Q: The target is a bacterial PhnB-like domain-containing protein: MSGKIITAEFTLNGQKFLALDGGPYFHFNEAISMTLECENQQEIDYYWEKLSHVKEAEQCGWVKDQFGLSWQIVPHNMAELLQTEAQMKALMKMKKIVIRELENAGK

The starting binder is an antibody Fv: VH: QVQLQQSGPRLVRPSQTLSLTCAISGDSISKFLVLSSWIRQSPSRGLEWLGRTYGSGSGRNEYAVSVKSRITVNPDTSRNQFTLQLNSVTPEDTALYYCAREFIYRDYDVIFYWGQGTLVTVSS VL: QSALTQPASVSGSPGQSITISCTGTSSDIGGYNYVTWYQQHPDKAPKVLLYYVNRKGSGVSSRFSGSKSGNTASLTISGLQAEDQADYHCSSVASDGKWVFGGGTKLTVL

Predicted complex (target, then binder):
Amino acid sequence: MSGKIITAEFTLNGQKFLALDGGPYFHFNEAISMTLECENQQEIDYYWEKLSHVKEAEQCGWVKDQFGLSWQIVPHNMAELLQTEAQMKALMKMKKIVIRELENAGK
Amino acid sequence: QVQLQQSGPRLVRPSQTLSLTCAISGDSISKFLVLSSWIRQSPSRGLEWLGRTYGSGSGRNEYAVSVKSRITVNPDTSRNQFTLQLNSVTPEDTALYYCAREFIYRDYDVIFYWGQGTLVTVSS
Amino acid sequence: QSALTQPASVSGSPGQSITISCTGTSSDIGGYNYVTWYQQHPDKAPKVLLYYVNRKGSGVSSRFSGSKSGNTASLTISGLQAEDQADYHCSSVASDGKWVFGGGTKLTVL
Repeated sequence: MSGKIITAEFTLNGQKFLALDGGPYFHFNEAISMTLECENQQEIDYYWEKLSHVKEAEQCGWVKDQFGLSWQIVPHNMAELLQTEAQMKALMKMKKIVIRELENAGK
Repeated sequence: QVQLQQSGPRLVRPSQTLSLTCAISGDSISKFLVLSSWIRQSPSRGLEWLGRTYGSGSGRNEYAVSVKSRITVNPDTSRNQFTLQLNSVTPEDTALYYCAREFIYRDYDVIFYWGQGTLVTVSS
Repeated sequence: QSALTQPASVSGSPGQSITISCTGTSSDIGGYNYVTWYQQHPDKAPKVLLYYVNRKGSGVSSRFSGSKSGNTASLTISGLQAEDQADYHCSSVASDGKWVFGGGTKLTVL
């Protein structure tokens, strides 16, 4: 069963992607990631559930999918939510981003 | 909240290995966006970054050129701590040693947490 | 010997404004916005004062401000107060990802 290669196809925001499971030969790393800017918490929750595959990679809105590709699932207004040290420290402790918690840290 | 507690000897003989430990409470070492660093301070050199380790992910340890041949920084995920080992010390390694946690996110890189500091004297 | 150059000391009277400079190169301060300032009181660890050139750390007074121009970053303290007497350090991240620090500045409030 070694050497099995699996191909997957998906669409995001109208853009078609093709993913390849490279088996033991090739691996993604965190130097490259896909960013999903979400309108609200429900959209963040949706993509988090669908994309997160590696529990240990869940940090600060980052997930790693079943192919080892890294994603950042963030609110569209993230820059506005990271204006203070308190907000930065709140994010530092998060896995999935919770918009309300960042807003509250800024107060 | 997040606290860094240092431990280790305060007196080390020349040519021996300086070993310090930094225990993290209130946060996990296993975060790839939160790096674990050692920084030292002396009257003659001021603050001097020594090196860092990544808790997870594909990042590799990075060390200052001045100590690169003698230093190792290791994470210990089971104890939620990280260590400094500096080999072949001389009196020039006498300094106040700090552990630190830095957060990297987008175009930010900030050292938000410092340990209490450990004054290490290297003398015969 | 430090990668970034700061004046060794500065002084000012209560109520005045002072500025501390931190000069590096195009490979650190000039090329990136990682400039960080730390305040350090005697026998204490350094504490983040400003980061990302001009963002204030927690609990930091509006009297503290930061800027950079070319390869030089500046910390300005307005309305100087006695408790501002401390050591001030600057740092940045160089193009190789490594931290570089200034030599530190001792601020004396007269």

How does it sit?

A: All structures and binding effects here are predictions, not experimental findings. Numbering is sequential along each chain; HC and LC mark the binder's heavy and light chains, and unmarked residues are the target's.

HC CDR1 lies against Gln59, Cys60 and Trp62 and reaches Met92. HC CDR3 covers Met78, Leu82, Met88, Leu91 and Met92, while the LC meets Leu82 and Glu85. Each design is built on and compared with the running best, initially this one.

Q: What does HC Phe32→Ile/LC Arg55→Tyr do?

A: It is predicted to be strongly deleterious. HC Ile32 keeps Gln59 but loses the ring's contacts with Glu30 and Trp62. LC Tyr55 trades a hydrogen bond to the Leu82 backbone for contact with Gln83. Isoleucine may be too short to replace the ring.

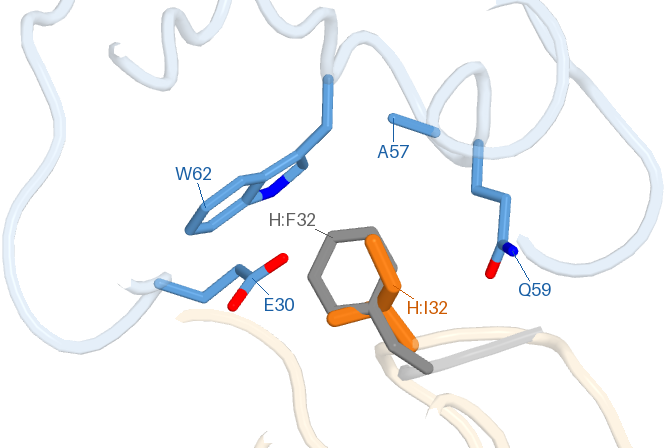
HC Phe32→Ile near Glu30, Gln59 and Trp62, with the old side chain gray, the new orange and target residues blue. Dashes in these pictures mark polar contacts in a single prediction; the description keeps to bonds found in a majority of the models.

Q: And HC Gly26→Phe/HC Phe32→Gly?

A: This pair is predicted to be deleterious. HC Phe26 finds no stable partner, and HC Gly32 retains only its backbone hydrogen bond to Gln59, again suggesting that the lost ring matters.

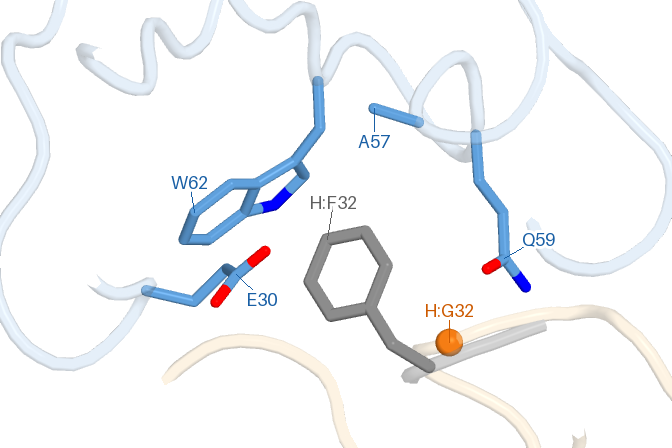
HC Phe32→Gly near Glu30, Gln59 and Trp62.

Q: What about HC Val34→Phe/LC Arg55→Tyr?

A: It is predicted to be beneficial and becomes the running best. HC Phe34 meets Met92 with a larger side chain, while LC Tyr55 rests against Leu82 and Gln83 in place of arginine's hydrogen bond. Either ring may improve the fit, and the earlier setback with LC Tyr55 now points toward HC Ile32.

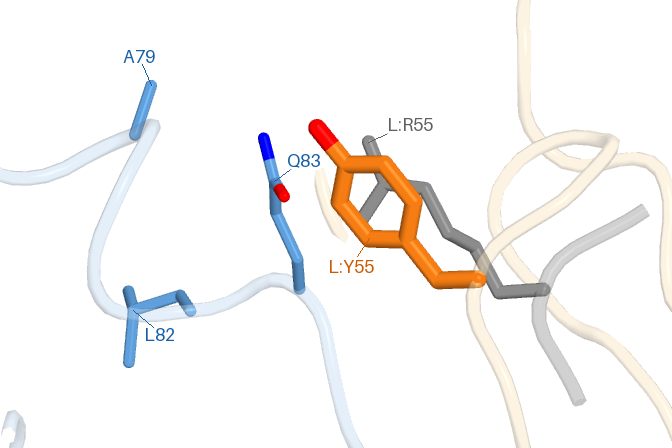
LC Arg55→Tyr beside Ala79, Leu82 and Gln83.

Q: How does LC Tyr51→His/LC Ser58→Gly fare?

A: The prediction is strongly deleterious. LC Tyr51, a framework residue, hydrogen-bonds to the Thr84 and Glu85 backbones and leans on Met88; histidine only grazes Met88, probably lacking the reach. LC Gly58 keeps its backbone hydrogen bond to Glu85 but no longer nestles against it.

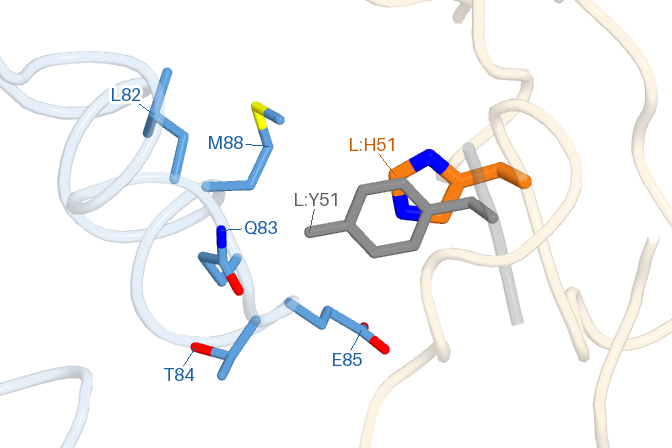
LC Tyr51→His near Thr84, Glu85 and Met88.

Q: And HC Tyr105→Phe/HC Tyr108→Phe?

A: Together they are predicted to be beneficial, and both carry forward. HC Phe105 loses a hydrogen bond to the Cys60 backbone but stays among Cys60, Met78, Leu82 and Leu91. HC Phe108 keeps Leu82 and Met88, and HC Arg106 gains a salt bridge to Glu37. This greasy surface may prefer rings without hydroxyls, which are costly to remove from water.

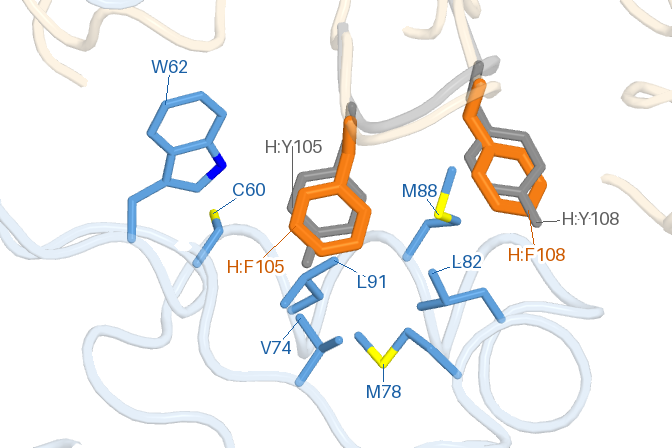
HC Tyr105→Phe/HC Tyr108→Phe among Cys60, Met78, Leu82, Met88 and Leu91.

Q: What comes of HC Leu33→Asp/HC Phe108→Leu?

A: A strongly deleterious effect is predicted. HC Asp33 keeps Cys60 but loses Gln59 and Trp62, whereas HC Leu108 retains Leu82 and Met88. Placing a charge against nonpolar residues is the likelier cause, though neither mutation is isolated.

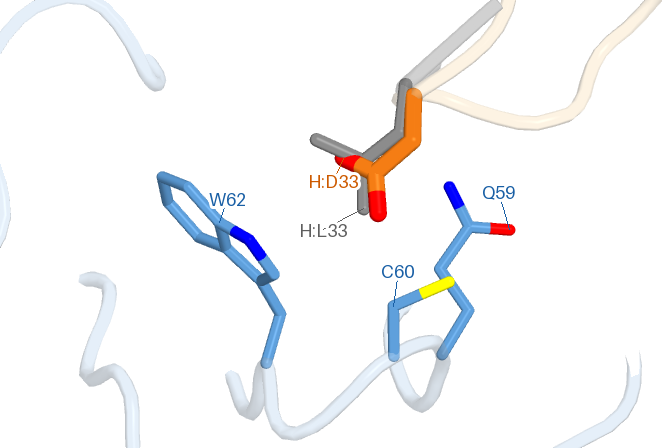
HC Leu33→Asp beside Gln59, Cys60 and Trp62.

Q: And HC Phe32→Pro/HC Leu33→Pro?

A: This too is predicted to be strongly deleterious. The original pair spans Glu30, Gln59, Cys60 and Trp62; the prolines keep Cys60 and merely brush Gln59. Their constrained backbones may also distort the loop.

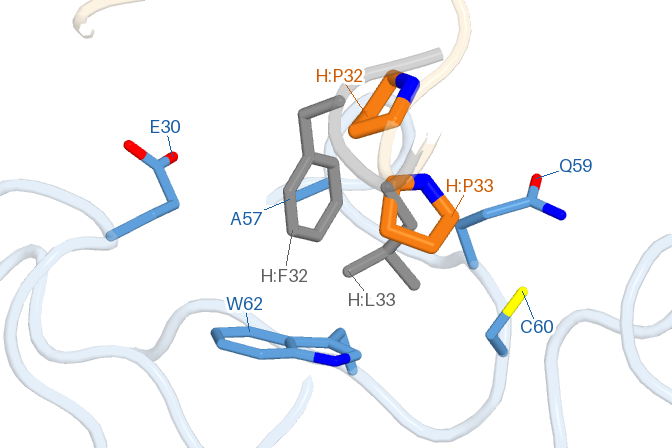
HC Phe32→Pro/HC Leu33→Pro near Glu30, Gln59, Cys60 and Trp62.

Q: What about HC Ser58→Thr/HC Arg106→Ser?

A: It is predicted to be neutral, so the running best stands. Neither residue at HC 58 has a steady contact here. HC Ser106 gives up the Glu37 salt bridge and the Met78 contact, suggesting that arginine brings little net benefit.

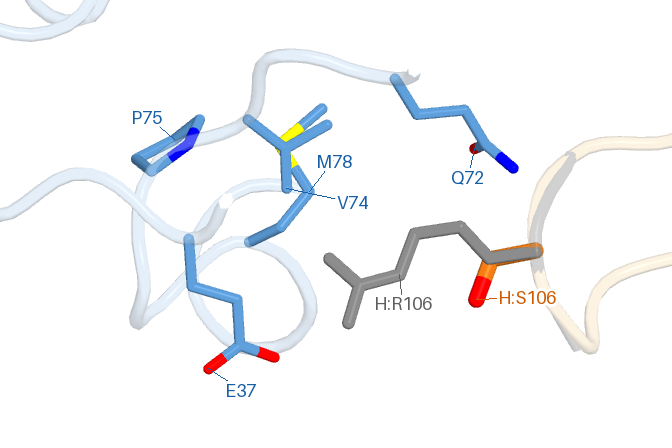
HC Arg106→Ser near Glu37 and Met78.

Q: How does HC Phe105→Asn/LC Tyr55→Phe do?

A: The design is predicted to be strongly deleterious. HC Asn105 leaves the ring's hydrophobic contacts behind, just skimming Gln72 and Leu91, while LC Phe55 keeps Leu82 and Gln83. The Glu37 salt bridge and a hydrogen bond from LC Tyr51 to Leu82 also disappear. A small polar side chain probably leaves the patch underfilled.

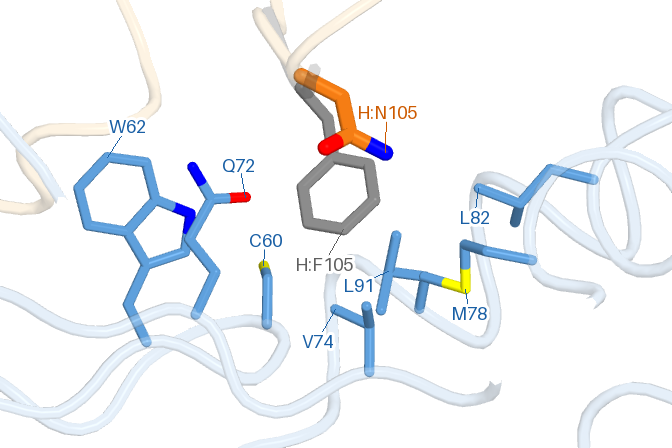
HC Phe105→Asn among Cys60, Met78, Leu82 and Leu91.

Q: And HC Tyr113→Glu/LC Gly57→Arg?

A: These are predicted to be strongly deleterious. HC Tyr113 lies against Lys89 and Met92, but glutamate scarcely reaches Met92. LC Arg57 gains a salt bridge to Glu85 yet approaches the like-charged Lys89. Lost packing and repulsion may outweigh the new bridge.

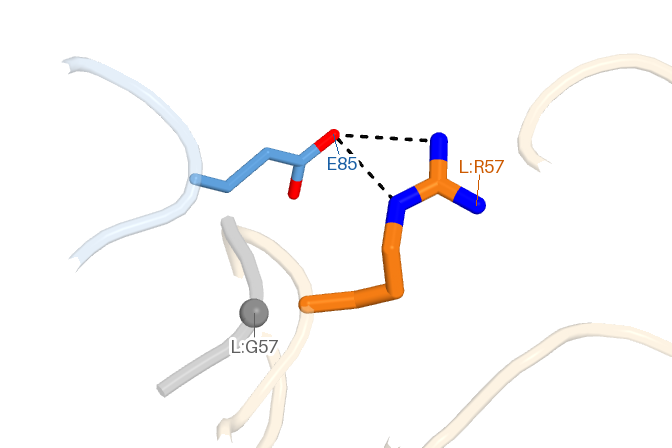
LC Gly57→Arg beside Glu85.

Q: What does HC Arg106→Trp/LC Lys56→His give?

A: Its predicted effect is deleterious. HC Trp106 loses Met78 and the Glu37 salt bridge, perhaps being too bulky to settle there. LC His56 preserves the backbone hydrogen bonds with Gln83 and Glu85.

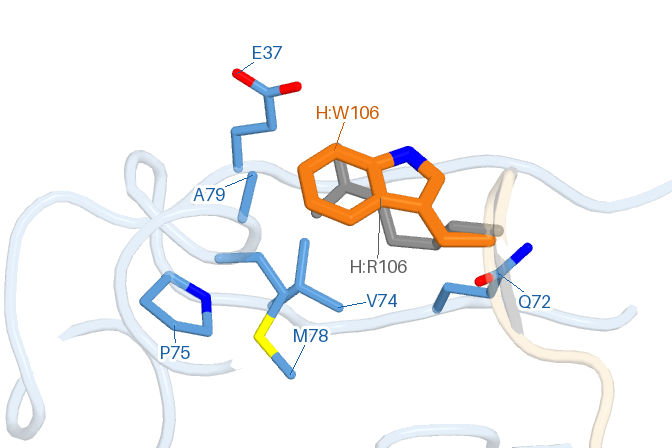
HC Arg106→Trp near Glu37 and Met78.

Q: And HC Leu33→Pro/HC Arg106→Leu?

A: The combination is predicted to be neutral and is not kept. HC Pro33 loses Gln59 and Trp62. HC Leu106 drops the salt bridge but holds Met78, and HC Phe108 gains Ala79. A loss in one loop may offset a gain in the other.

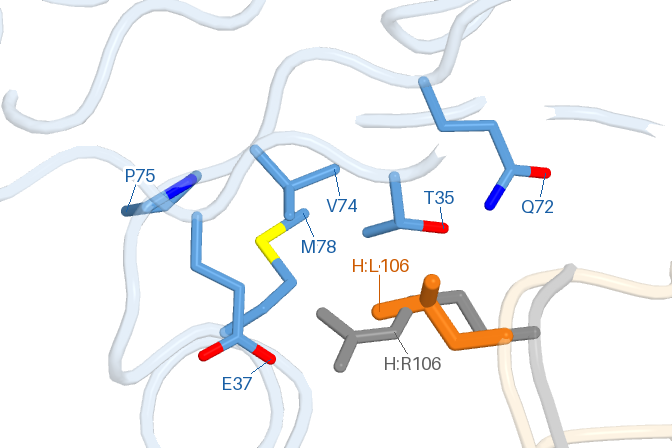
HC Arg106→Leu near Glu37, Val74 and Met78.

Q: What about HC Ser58→Glu/HC Arg106→Leu?

A: This is predicted to be beneficial, making a new running best. HC Leu106 again keeps Met78 without the salt bridge, and both HC Phe108 and LC Tyr55 gain Ala79. Leucine may let its neighbors settle closer. HC Glu58, like the serine, has no stable partner, so contacts cannot explain any share it has.

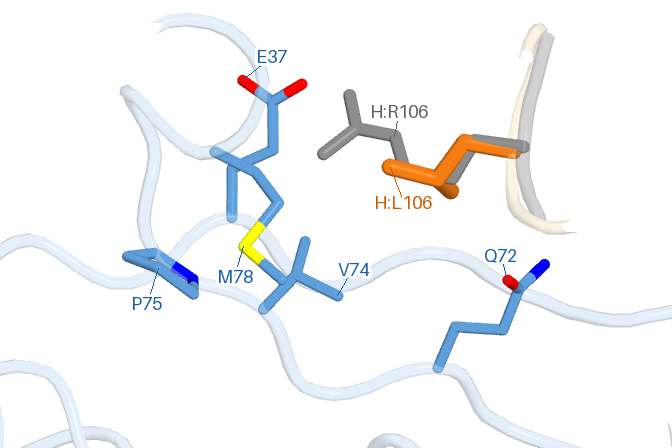
HC Arg106→Leu near Glu37, Pro75 and Met78.

Q: And HC Leu33→Ile/HC Phe34→Leu?

A: That pair is predicted to be deleterious. HC Ile33 keeps Cys60 and Trp62, but HC Leu34 loses Met92, and LC Tyr55 slips off Ala79. Leucine's shape may suit Met92 less well than a flat ring does.

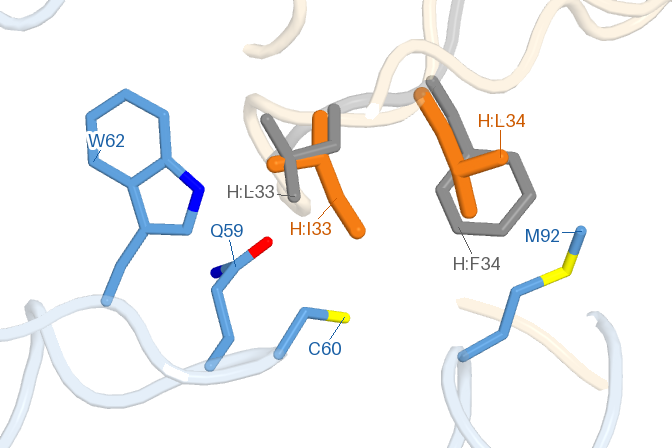
HC Leu33→Ile/HC Phe34→Leu near Cys60, Trp62 and Met92.

Q: Which design is best overall?

A: The one carrying HC Val34→Phe/HC Ser58→Glu/HC Tyr105→Phe/HC Arg106→Leu/HC Tyr108→Phe/LC Arg55→Tyr. The set is predicted to be strongly beneficial relative to the start, with a confidently modelled interface.

Its sequence: VH: QVQLQQSGPRLVRPSQTLSLTCAISGDSISKFLFLSSWIRQSPSRGLEWLGRTYGSGEGRNEYAVSVKSRITVNPDTSRNQFTLQLNSVTPEDTALYYCAREFIFLDFDVIFYWGQGTLVTVSS VL: QSALTQPASVSGSPGQSITISCTGTSSDIGGYNYVTWYQQHPDKAPKVLLYYVNYKGSGVSSRFSGSKSGNTASLTISGLQAEDQADYHCSSVASDGKWVFGGGTKLTVL

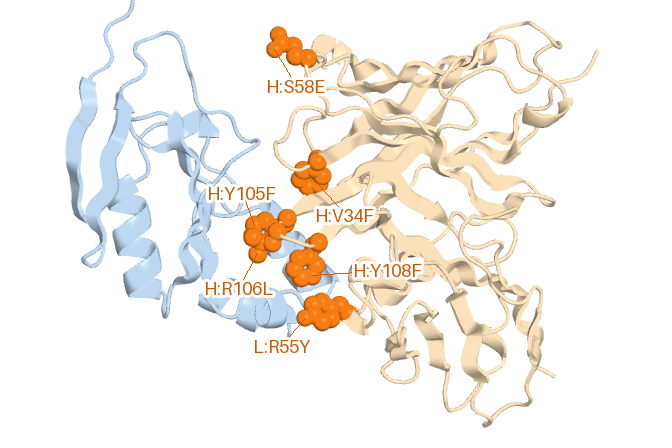
The final complex, with the target pale blue, the binder pale orange and changed side chains as orange spheres.

Q: What does this target want from a binder?

A: The predictions favor hydrophobic coverage of its methionine-rich surface: phenylalanines at HC 34, 105 and 108 and leucine at HC 106, alongside the unvaried HC Phe103 and HC Phe112. They also favor HC Phe32 and a nonpolar HC 33 by Trp62, HC Tyr113 by Lys89 and Met92, and tyrosines at LC 51 and 55 that hydrogen-bond to the target's backbone.

They disfavor removing the ring at HC 32, shortening LC 51, placing acids at HC 33 or 113, a small polar residue at HC 105, or tryptophan at HC 106. Salt bridges appear less valuable than close nonpolar fit. Because the mutations come in pairs, each single-position preference remains an inference.